Researcher: The target is a Zn-ribbon motif protein: MKWKEMAKPNKKGPIKTIMIFCAKCRAPLYKYRKGGKGALVKCFVERIVEDHTNKQCECPNCQSTFARETLIRGTPAYKMIGGKVMAK

The starting nanobody, numbered sequentially along its chain, is: EVQLVESGGGLVQPGGSLTLSCAASGSLADADWTAWYRQAPGKKRELVAGIQRDGSPSYMDSVKGRFTISRDNAKNSVYLQMNSLRAEDTAVYYCAAVYDFGPGLELYWGQGTLVTVSS

Predicted complex (target, then binder):
């Protein structure tokens, strides 16, 4: 699937698709388009390609809260809680 | 690459039962986590039941007491026993497995098997 032009501003390097997993139980949480090389500190909701959660910001397997809802310059995002996720 | 193949789907009446099977080309004993998901038309794919490497099962609330996940390492298969089926259980059911292949975790999906619960 080809992304829309609004994803073209690759200001920090190429968009990479990563998988995000629960650190406690290893269940998958998101397939995510990451735009930079830094640590995963937030996920923009619009960049989540696959959402494997049932309830927002909770692991569907063990119910660990792994993120909090936020806005970053008006854009919906999940701020990741340190130590609660593993990314590949 | 691991291949997962689901089977056992079909048409059943409400209150009926089905057993889904998922055969893996890779060792399921080596999987960190194995699960069944489902996706109804127009809805998000949702986790139904999971089983960890140590055999600990988990279930979504709406299926607790009706569905049982199990794994047979000798047959390299994972199963979902579905009892007391309801119309809302109608979906394509997918097998999934997570493996740790050194550099990180890898998630694999099957192609799906259709379960229709209808009068």
């Amino acid at each position: 699937m080809k992304w829309k032009e609004m994803a073209k501003p690759n200001k920090k390097g190429p968009i990479k698709t990563i998988m995000i997993f629960c650190a406690k139980c290893r269940a998958p949480l998101y397939k995510y388009r990451k735009g930079g090389k830094g640590a995963l500190v937030k996920c923009f909701v619009e960049r989540i390609v696959e959402d494997h959660t049932n309830k927002q910001c909770e692991c569907p397997n063990c119910q660990s809260t792994f993120a909090r809802e936020t806005l970053i310059r008006g854009t919906p995002a999940y701020k990741m809680i340190g130590g609660k996720v593993m990314a590949k | 690459e691991v291949q997962l193949v689901e089977s056992g789907g079909g048409l059943v009446q409400p209150g009926g039962s089905l057993t889904l099977s998922c055969a893996a080309s890779g060792s399921l004993a080596d999987a960190d986590w194995t699960a069944w998901y489902r996706q109804a038309p127009g809805k998000k794919r949702e986790l139904v039941a999971g089983i960890q490497r140590d055999g600990s099962p988990s279930y979504m609330d709406s299926v607790k007491g009706r569905f049982t996940i199990s794994r047979d390492n000798a047959k390299n298969s994972v199963y979902l026993q579905m009892n007391s089926l309801r119309a809302e259980d109608t979906a394509v059911y997918y097998c999934a497995a997570v493996y740790d292949f050194g550099p990180g975790l890898e998630l694999y999906w099957g192609q799906g098997t259709l379960v229709t619960v209808s009068s």

Modeller: All the structures and binding outcomes we discuss are computed predictions, not measurements.

Researcher: Any binding penalty from Val98→Ile in the binder's CDR3?

Modeller: Yes, a predicted penalty. Val98 rests against the target's Phe21, and with isoleucine the binder has no reliable placement. Both side chains are hydrophobic, so the extra carbon may crowd a snug site.

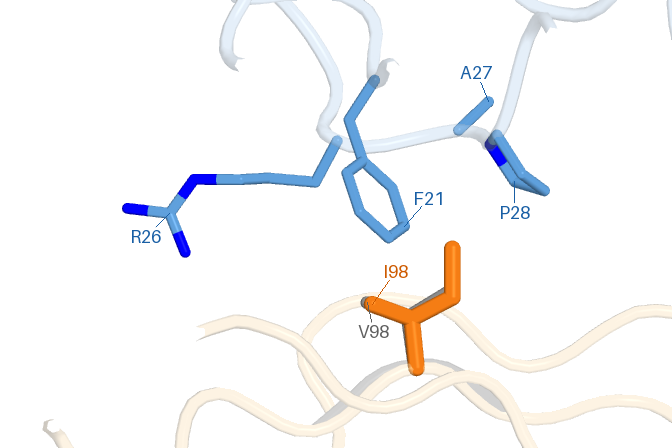
Val98→Ile laid onto the parent pose near target Phe21 and Pro28, with the old side chain gray, the new one orange and target residues blue. In every panel, a dashed line is a polar contact in that particular model; the discussion ignores those that don't recur across predictions.

Researcher: Does Asp100→Phe, also in CDR3, cost us anything in binding?

Modeller: Yes, modelled binding is lost. Asp100 forms a salt bridge with target Arg26, which an uncharged ring cannot do. That is a plausible cause, though the variant's own contacts are uncertain.

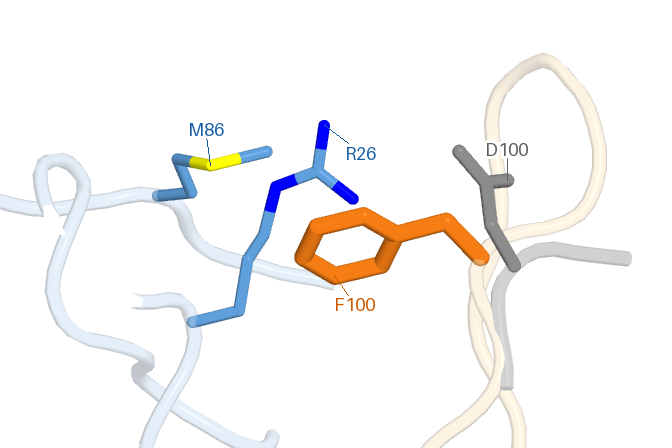
Asp100→Phe laid onto the parent pose beside target Arg26 and Met86.

Researcher: Does Gly104→Ala in that loop reduce the binder's affinity?

Modeller: No, predicted affinity stays about the same. Gly104 only grazes target Lys88, and alanine makes no lasting contact, so little seems to depend on that touch. Glycine stays.

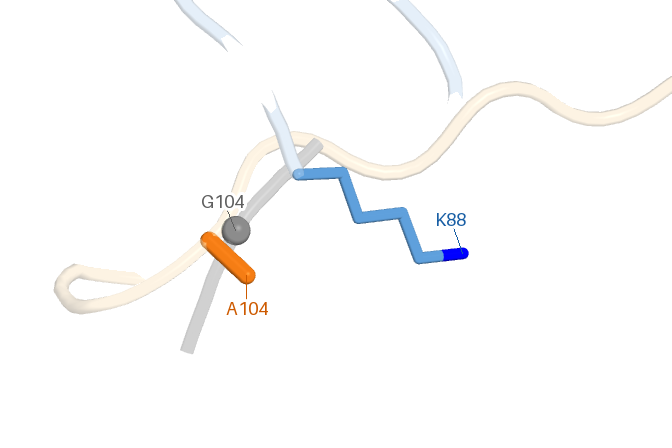
Gly104→Ala near target Lys88.

Researcher: Does Leu107→Arg in CDR3 retain, exceed or fall short of the parent sequence's binding?

Modeller: It falls far short in the prediction. Leu107 sits against target Phe21 and Pro28, while the arginine variant finds no dependable pose. A long, charged side chain probably suits those nonpolar rings poorly.

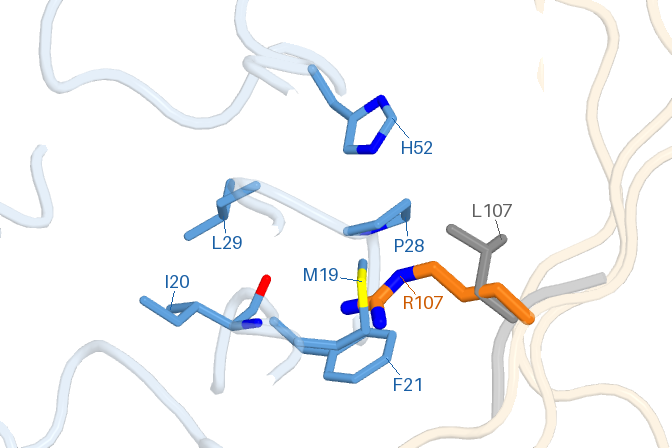
Leu107→Arg laid onto the parent pose among target Met19, Phe21, Pro28 and His52.

Researcher: Any penalty from Leu105→Asp, nearby in CDR3?

Modeller: Yes, computed binding weakens. Leu105 lies against target Phe21, Arg26 and Met86; with aspartate, the arrangement is unclear. An acid could in principle pair with Arg26, but losing leucine's hydrophobic surface appears to matter more.

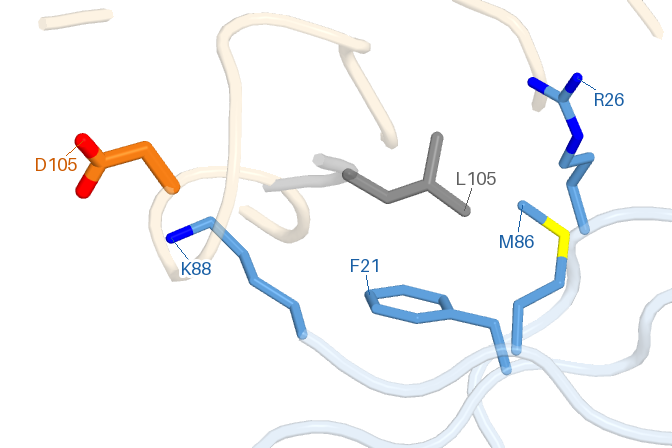
Leu105→Asp laid onto the parent pose near target Phe21, Arg26 and Met86.

Researcher: Does Ser58→Asn + Leu107→Glu cost us any binding?

Modeller: Yes, binding is predicted to drop. In the parent sequence, CDR2's Ser58 hydrogen-bonds to target Asn61, and Leu107 covers target Phe21 and Pro28. The variant cannot be placed with confidence. Charge at 107 is a suspect, given the arginine result, but this pair does not separate the changes.

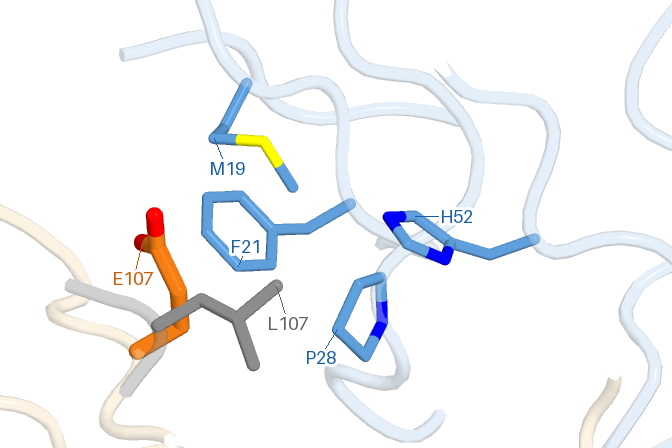
Leu107→Glu with target Met19, Phe21, Pro28 and His52.

Researcher: Does Leu107→Asp alone reduce affinity?

Modeller: Yes, it sharply reduces predicted affinity. No trustworthy pose replaces leucine's fit against target Phe21 and Pro28. Both signs of charge fare badly here, suggesting that this patch needs a nonpolar partner.

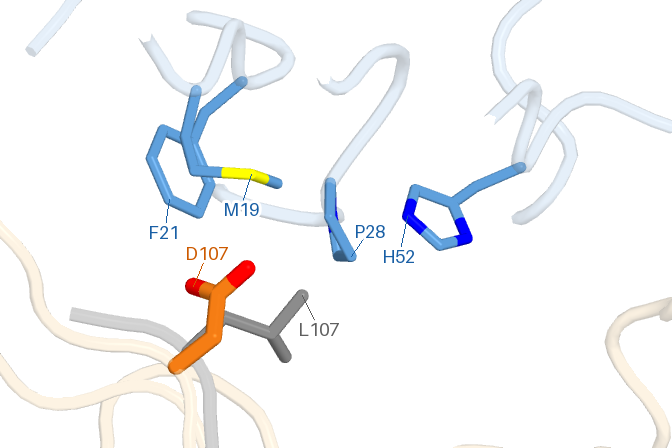
Leu107→Asp laid onto the parent pose by target Phe21 and Pro28.

Researcher: Does Leu28→Ile + Ser58→Asn match, exceed or fall short of the parent sequence?

Modeller: It exceeds it in predicted binding, and both changes enter the parent sequence. Binder position 28, in CDR1, has no steady contact with either side chain. At 58, serine's hydrogen bond to target Asn61 gives way to asparagine packing against that residue. The larger amide may fit better, but neither change can take the credit alone.

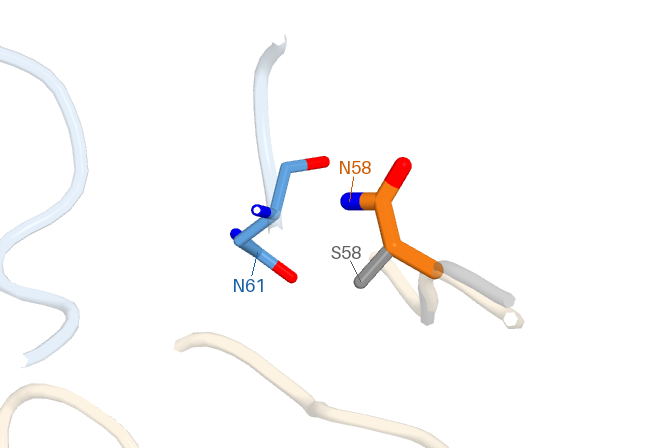
Ser58→Asn beside target Asn61.

Researcher: Any binding penalty from Pro103→Ser in CDR3?

Modeller: None; it's a predicted bonus, and Ser103 is carried forward. Neither residue keeps hold of the target, so contacts don't explain it. Releasing proline's backbone constraint might help the loop settle.

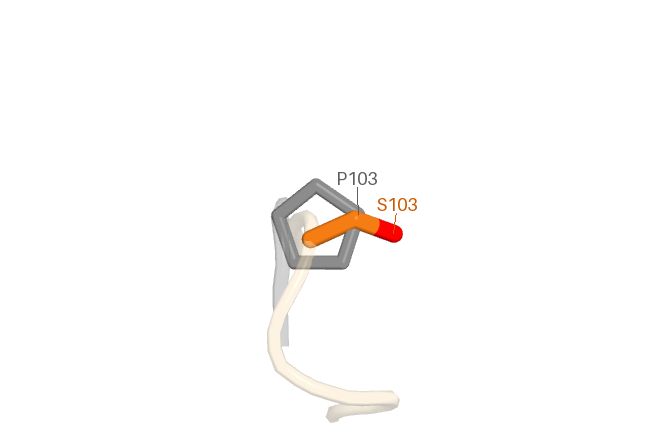
Pro103→Ser, with no target residue close enough to draw.

Researcher: Does Gln52→Pro in CDR2 cost us anything?

Modeller: Yes, modelled binding declines. Gln52 leans on target Cys25, and proline loses that contact. Its short ring probably lacks the reach and may also strain the backbone.

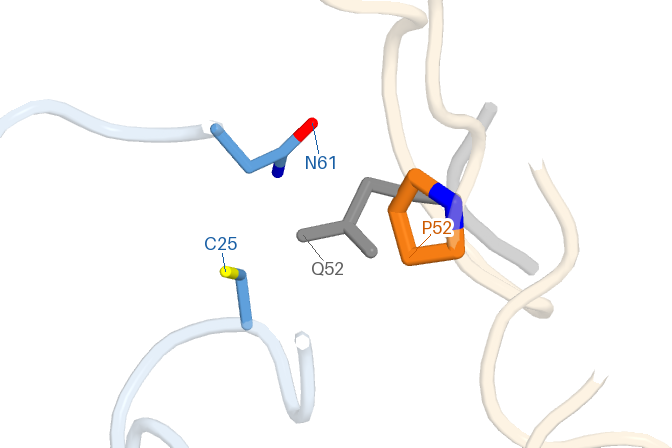
Gln52→Pro near target Cys25 and Asn61.

Researcher: Does Asp32→Tyr + Val98→Leu reduce affinity?

Modeller: Yes, expected affinity falls steeply. CDR1's Asp32 nestles against target Arg26 and forms a salt bridge with it, while Val98 meets target Phe21. The variant has no well-defined pose. Tyrosine removes a charge and both changes add bulk, so either or both could be responsible.

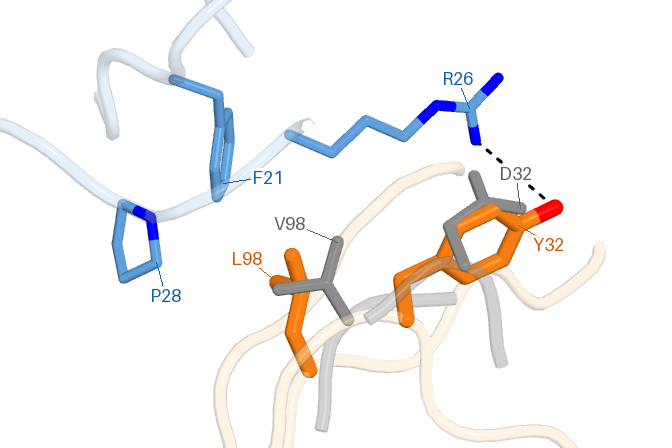
Asp32→Tyr + Val98→Leu with target Phe21, Arg26 and Pro28.

Researcher: Does Gln52→Met retain the parent sequence's binding, exceed it or fall short?

Modeller: It is predicted to fall short. Methionine touches target Cys25 as glutamine does, so the contacts leave this unexplained. Since proline also loses ground, glutamine's polar amide may matter.

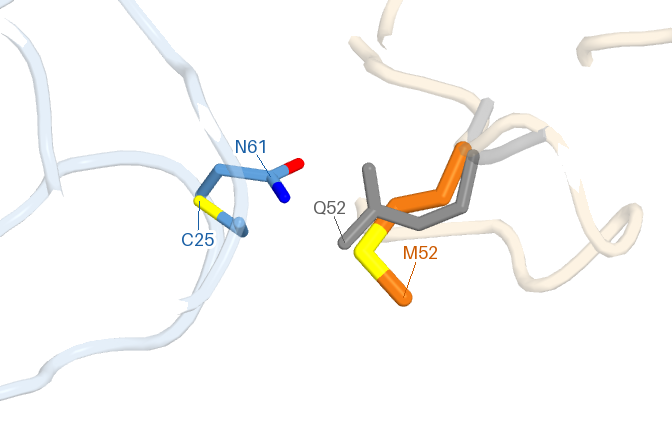
Gln52→Met near target Cys25 and Asn61.

Researcher: Any penalty from Leu105→Gln?

Modeller: Yes, a large predicted penalty. Leucine's packing against target Phe21, Arg26 and Met86 gives way to an uncertain placement. Glutamine is neutral, so together with aspartate it suggests that polarity is unwelcome here even without charge.

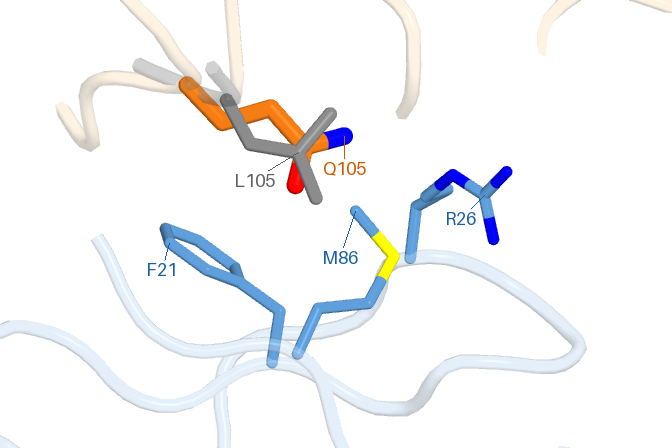
Leu105→Gln among target Phe21, Arg26 and Met86.

Researcher: Does Asp32→Gln + Gly104→Thr cost us any binding?

Modeller: No cost; computed binding roughly holds. Gln32 still rests on target Arg26 but has no salt bridge, and Thr104 brushes target Lys88 as glycine does. The binder's Asp100 switches its salt bridge from Arg26 to Lys88, which also gains a backbone hydrogen bond with binder Gly102 and packing from Leu105. These gains may offset the losses. Neither change is kept.

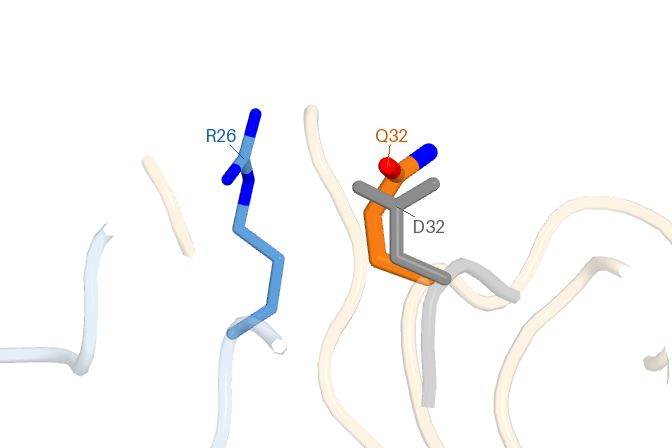
Asp32→Gln beside target Arg26.

Researcher: Does Pro57→Ala in CDR2 reduce affinity?

Modeller: No, it raises predicted affinity, and Ala57 joins the parent sequence. Neither side chain makes a persistent target contact, so the cause is unclear. A freer backbone might help position the neighbouring Asn58.

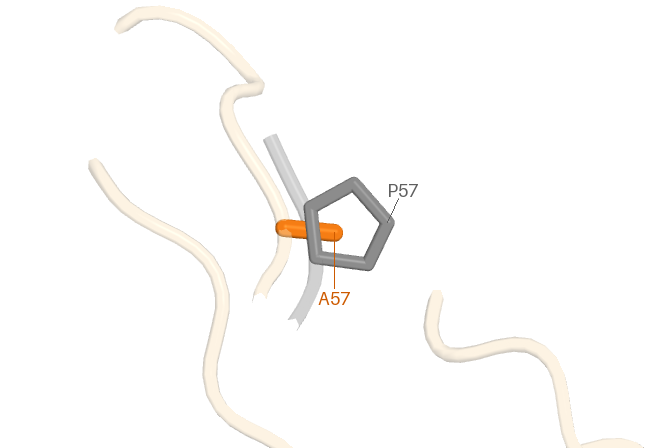
Pro57→Ala, with no target residue near enough to show.

Researcher: Does Leu105→Tyr retain, exceed or fall short of the parent sequence's binding?

Modeller: Its modelled binding falls far short. Leu105 now contacts target Phe21 and Met86. Tyrosine keeps both and also reaches target Arg26 and Lys88, but the binder's Glu106 loses its salt bridge to Lys88. The bulky, polar-tipped ring may disturb that pairing, so touching more residues need not help.

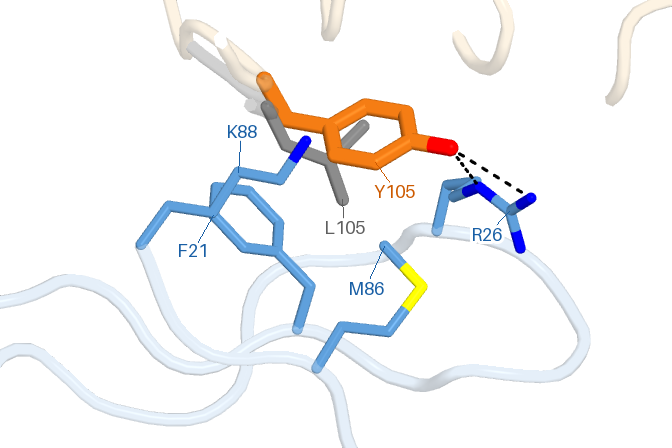
Leu105→Tyr among target Phe21, Arg26, Met86 and Lys88.

Researcher: Which design ranks best overall?

Modeller: The one carrying Leu28→Ile + Pro57→Ala + Ser58→Asn + Pro103→Ser. Its predicted binding is far better than the starting design's, with moderate confidence in the interface. Its sequence is: EVQLVESGGGLVQPGGSLTLSCAASGSIADADWTAWYRQAPGKKRELVAGIQRDGSANYMDSVKGRFTISRDNAKNSVYLQMNSLRAEDTAVYYCAAVYDFGSGLELYWGQGTLVTVSS

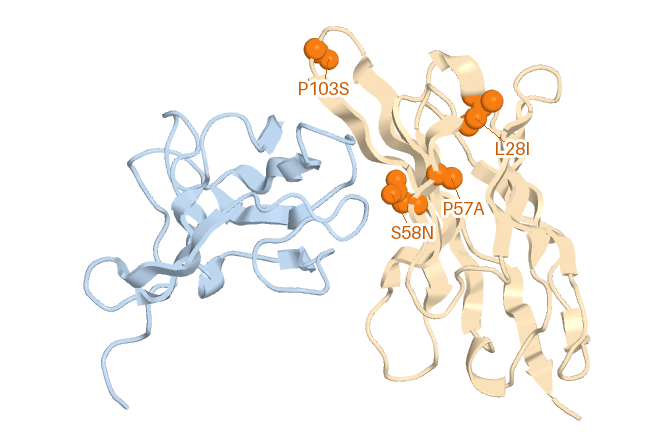
The whole final complex, with the target pale blue, the binder pale orange and side chains that differ from the start as orange spheres.

Researcher: What does this target want from a binder?

Modeller: The predictions favor closely fitting aliphatic side chains around Phe21, on a target strand: the binder's Val98, Leu105 and Leu107, with the leucines also reaching target Met86 and Pro28, respectively. Binder Trp33 and Leu47 add packing on target loops around Asn61, and Trp109 meets target His52, though no variant tests those three.

Around that patch, the modelled interface pairs opposite charges: binder Asp32 with target Arg26, Lys44 with target Asp51, and Glu106 with target Lys88. The Asp32 bridge appears dispensable when other contacts rearrange. The predictions also prefer aspartate to phenylalanine at binder position 100, and glutamine at 52 against target Cys25. They favor Ala57 and Ser103 over prolines, and Asn58 against target Asn61 when paired with Ile28.

They disfavor charge at binder position 107, polar or bulky aromatic side chains at 105, proline or methionine at 52, and apparently even a little extra bulk at 98.